# Mutating a nanobody against ribonuclease VapC

The target is ribonuclease VapC from Brevundimonas: MIVTDASALVAILLEEDEATVFAEVLADHNALLSPVGYWEACVRMRNIYGDEGVRRLDLLLQSSGVRMEPITASTTRLASEAERRFGKRTSARLNLGDCFAYALAHERSAPLLYKGDDFSETDVVSAL

The starting nanobody, numbered sequentially along its chain: EVQLVESGGGLVQAGGSLRLSCVASGITDSGRVMAWYRQPPGNERDWVATIGRRRTKYADSVKGRFTVSRDNAKNTLYLQMNSLEPEDTATYYCWDYLSDIWGQGTLVTVSS

Every structure and binding change here is computed by a model, not measured.

## 1. Y97F

Per the model, binding improves after Y97F, which becomes the incumbent. In the binder's CDR3, Y97 packs against target A23, L60 and S63 and hydrogen-bonds to S64. Phenylalanine lacks the hydroxyl and keeps just the A23 and L60 contacts, suggesting that this spot values nonpolar packing over the hydrogen bond. Elsewhere, binder Y37 gains a hydrogen bond to target Q62, while binder V33 and R53 settle against target A23 and E24, respectively.

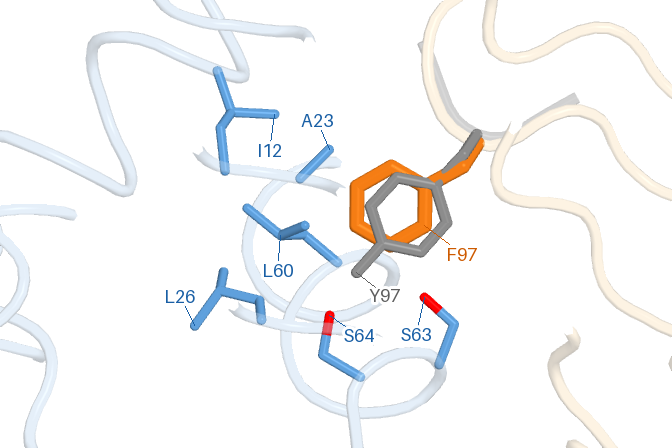
Y97F near target A23, L60, S63 and S64, with the old side chain gray, the new one orange and target residues blue. Throughout, dashed lines are the polar contacts of just the one model drawn; a bond that most other predictions lack is treated as absent in the text.

## 2. V33R and W95F

With V33R and W95F, the nanobody is predicted to bind far less avidly. V33 in CDR1 rests against target A23 and A27, and W95 in CDR3 covers target L59 and S63. The mutant has no reliable placement on VapC. A long, charged arginine may crowd the alanines, or the smaller ring may cover L59 poorly, but their effects can't be separated.

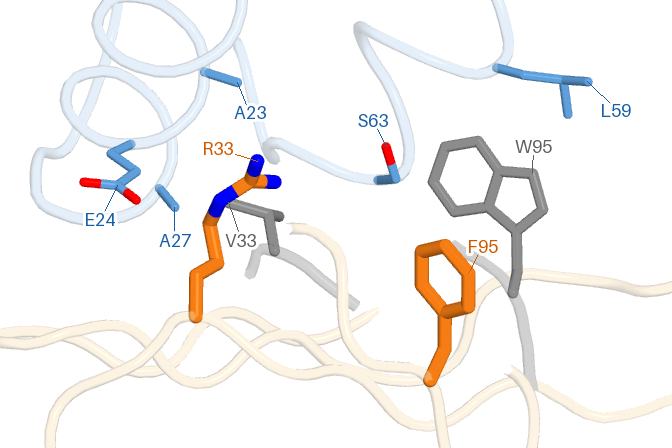
V33R and W95F beside target A23, E24, A27, L59 and S63.

## 3. R55F and F97T

If R55F and F97T are introduced, the computed verdict is a large impairment. Binder R55 in CDR2 lies against target D28, bonds to it through the backbone and hydrogen-bonds to N30. Phenylalanine has no side-chain donors, while threonine at 97 offers target A23 and L60 less nonpolar surface. Either change could explain why the model can't settle on a complex.

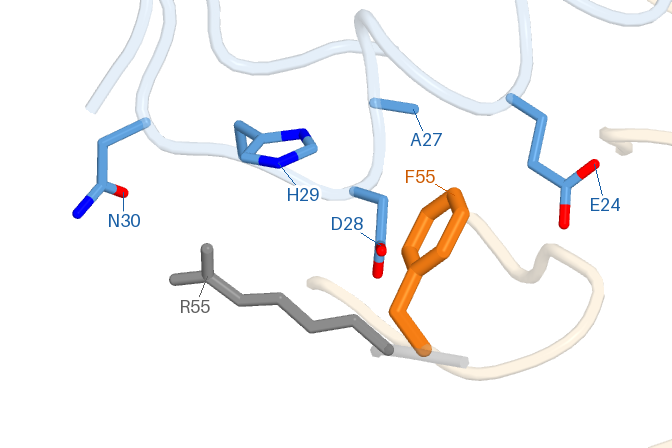
R55F with target D28, H29 and N30.

## 4. G52L

Predicted binding drops sharply after G52L. This CDR2 glycine only grazes target A27 and D28, yet the leucine mutant can't be docked with confidence. There may be no room for a side chain, or the loop may need glycine's backbone freedom.

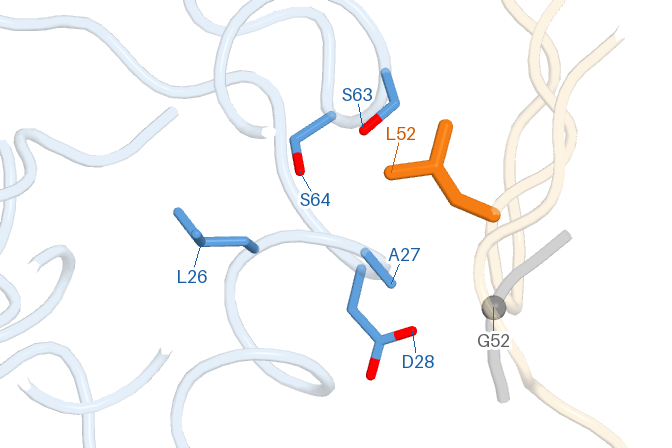
G52L beside target L26, A27 and D28.

## 5. L98T

With L98T, the model expects a much looser grip. L98 in CDR3 packs against target A19 and T20, whereas threonine only brushes those residues, E15 and A23. The hydrogen bond from binder Y37 to target Q62 also disappears, as does the packing of binder R53 on target E24. The shorter, more polar side chain probably leaves this patch poorly covered.

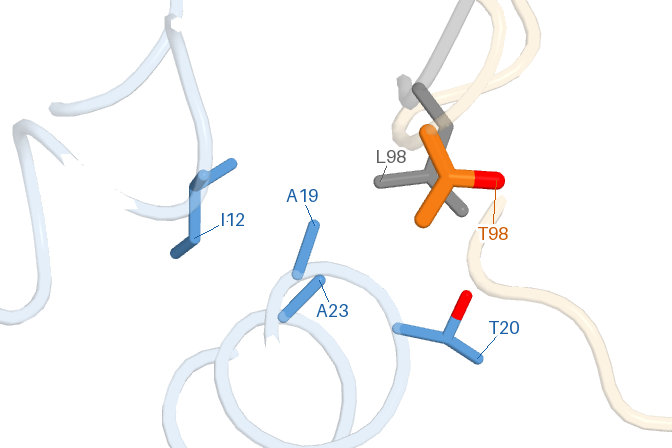
L98T near target I12, A19, T20 and A23.

## 6. R54K and F97H

For R54K with F97H, the predicted verdict is a severe impairment. In CDR2, lysine keeps R54's packing and backbone hydrogen bond with target D28 but loses the salt bridge. Histidine at 97 holds on to target L60, lets go of A23 and hydrogen-bonds to S63. Binder Y37 again loses its bond to Q62, and R53 its packing on E24. The new hydrogen bond doesn't rescue the pair, though neither mutation can be singled out here.

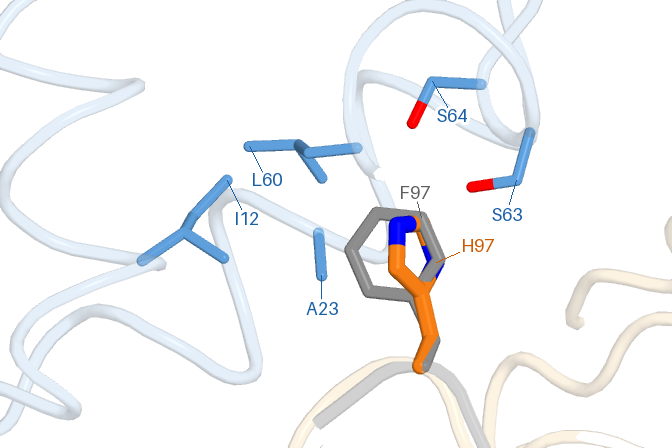
F97H among target A23, L60, S63 and S64.

## 7. L98M

According to the model, L98M sends binding steeply downward, with no trustworthy pose remaining. Methionine is hydrophobic and similar in size to leucine, but unbranched and more flexible. The fit against target A19 and T20 seems to depend on shape as well as greasiness.

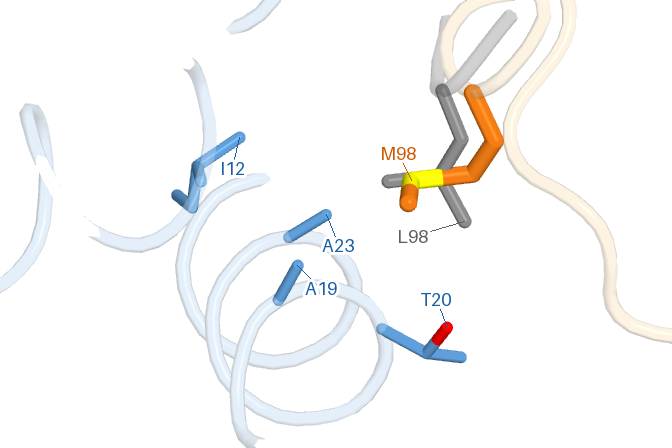
L98M with target I12, A19, T20 and A23.

## 8. K57Y

With K57Y, the nanobody is expected to bind far more weakly, and its placement becomes uncertain. K57 in CDR2 packs on target A27 and hydrogen-bonds to the backbone of L26, A27, H29 and S64. Lysine's slim chain and charged tip suit a cluster of backbone carbonyls, which a rigid tyrosine probably can't satisfy.

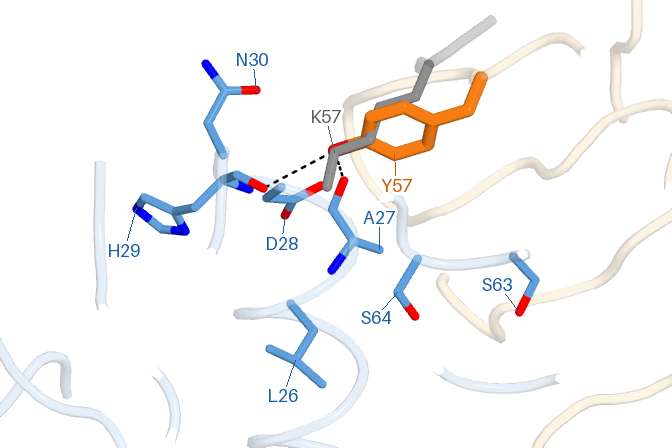
K57Y near target L26, A27, H29 and S64.

## 9. R54Y

If R54Y goes in, the computed verdict is improvement, and this mutant takes over as incumbent. Tyrosine keeps the packing and backbone hydrogen bond with target D28 but gives up arginine's salt bridge, so that charge pair looks dispensable. Binder R53 also stops packing on target E24. The contacts don't explain the gain.

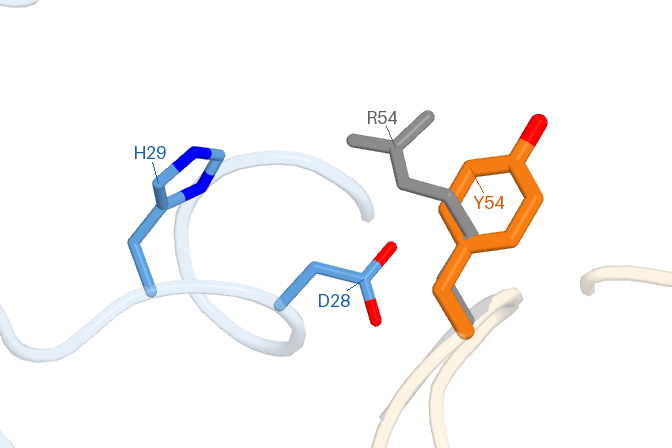
R54Y beside target D28 and H29.

## 10. R55I and F97Y

Modelled binding falls a long way after R55I and F97Y, and no convincing complex emerges. Isoleucine can't reproduce a side-chain hydrogen bond from binder position 55 to target N30, while tyrosine restores the hydroxyl near target A23 and L60. The starting design docks with Y97, which casts suspicion on R55I, but that mutation isn't tested alone.

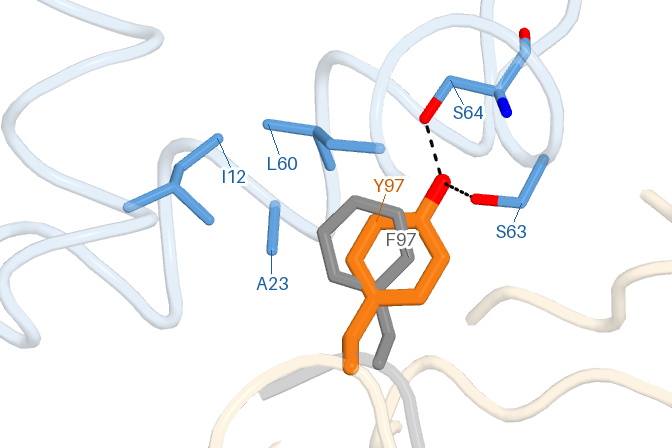
F97Y among target A23, L60, S63 and S64.

## 11. V33L

With V33L, predicted binding is much weaker, and the model loses confidence in the pose. Binder V33 now sits against target A23, E24 and A27. Leucine stays nonpolar but reaches farther, so space is probably tight, which would also fit the earlier result with arginine.

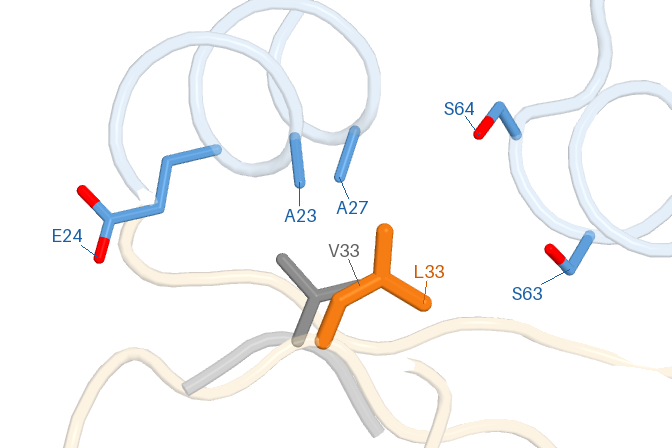
V33L next to target A23, E24 and A27.

## 12. L98R

The model's verdict on L98R is a heavy loss of binding. In the incumbent, L98 packs against target A19, T20 and A23. Arginine brings length and charge to these small, uncharged residues, a likely mismatch. Although target E15 is nearby, no dependable pose appears.

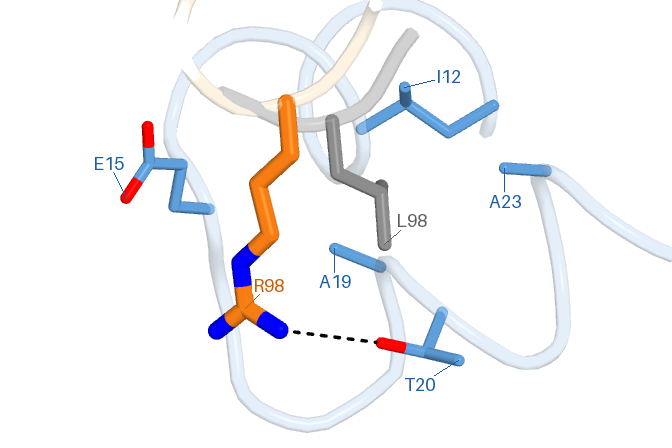
L98R near target E15, A19, T20 and A23.

## 13. L98N

Per the model, binding plunges after L98N, leaving the complex unresolved. Asparagine branches at the same point as leucine but ends in a flat, polar amide. Target A19, T20 and A23 apparently need a nonpolar surface as well as the right outline.

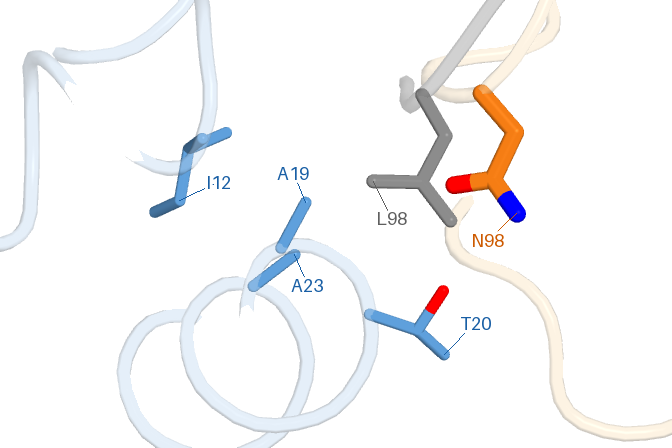
L98N beside target I12, A19, T20 and A23.

## 14. F97H

With F97H alone, the nanobody is predicted to bind far less tightly, and it finds no clear position on VapC. Histidine is aromatic but more polar than phenylalanine, probably a poor match for target A23 and L60. It may therefore have been enough to account for mutant 6, whatever R54K contributed.

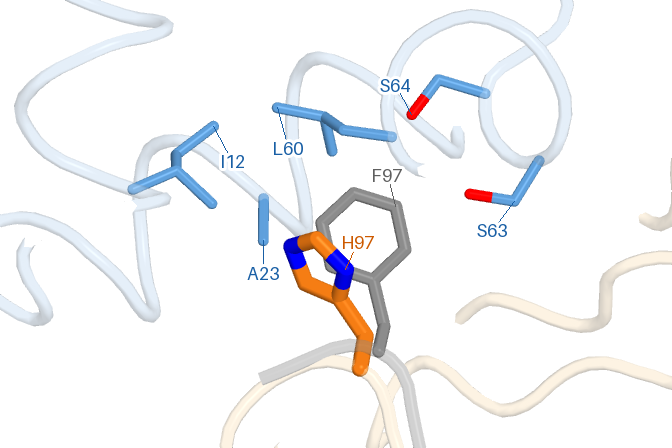
F97H with target I12, A23 and L60.

## 15. F97L and D100N

If F97L and D100N are introduced, the predicted verdict is improvement, making this the incumbent. Leucine keeps the packing on target L60 and releases A23, so position 97 doesn't appear to need a ring. Also in CDR3, D100 forms salt bridges with target R55 and R56 but sits close to the like-charged target E52. Neutral asparagine drops both attraction and repulsion while still packing on R56. That trade may help, but the credit belongs to the pair.

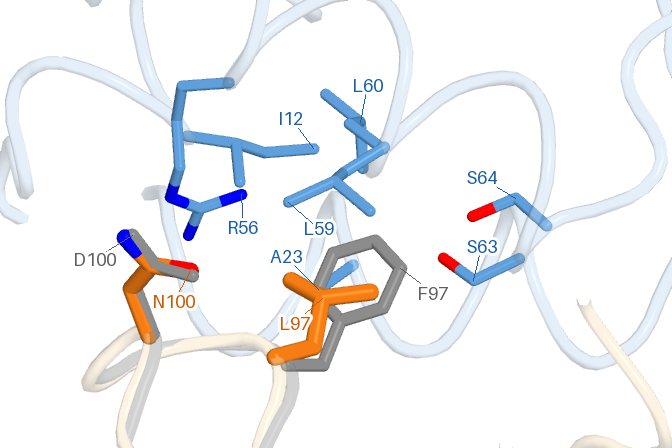
F97L and D100N near target R56, L59 and L60.

## 16. L98A

Computed binding declines steeply after L98A. Where leucine packs on target A19 and T20, alanine makes only glancing contact with E15 and T20. Binder W95 loses target L59 and S63, binder Y37 swaps its hydrogen bond to Q62 for one to the L59 backbone, and binder L97 picks up A23. Leucine's bulk may help seat the surrounding interface.

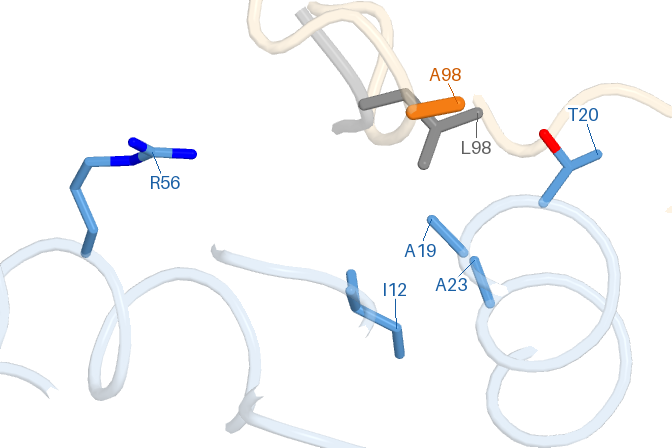
L98A with target A19, T20 and A23.

## What VapC wants from a binder

The best design is mutant 15: EVQLVESGGGLVQAGGSLRLSCVASGITDSGRVMAWYRQPPGNERDWVATIGRYRTKYADSVKGRFTVSRDNAKNTLYLQMNSLEPEDTATYYCWDLLSNIWGQGTLVTVSS

It carries R54Y, Y97L (by way of phenylalanine) and D100N. Its modelled interface is confident, and it is predicted to bind far better than the start.

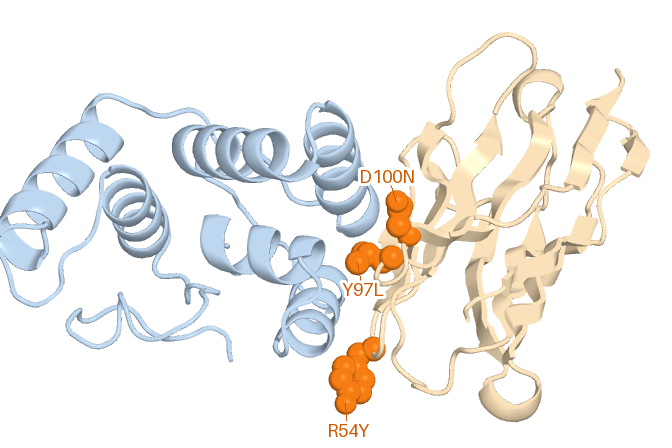
The final complex, with VapC pale blue, the nanobody pale orange and side chains that differ from the start as orange spheres.

The predictions favor closely fitted nonpolar side chains against the target's helices. Keep leucine at binder position 98, facing A19 and T20, since smaller, polar, charged and even similarly greasy replacements all fare much worse. Position 97, facing L60, does best with phenylalanine or, alongside N100, leucine. Compact V33 suits target A23, E24 and A27. Binder Y37, W47, W95 and W102 supply aromatic cover over target L59, Q62 and S63, though none is tested alone.

Around target D28, the predictions favor keeping CDR2's hydrogen bonds: the backbone links from positions 53 to 55, binder R55's bond to N30 and especially K57's bonds to the target backbone. Binder R53 retains its salt bridge with E24, but those at 54 and 100 appear expendable, with tyrosine and asparagine serving in the best design.

The changes to avoid, by these predictions, are extra bulk at 33 or 52, histidine at 97, tyrosine at 57 and replacing L98.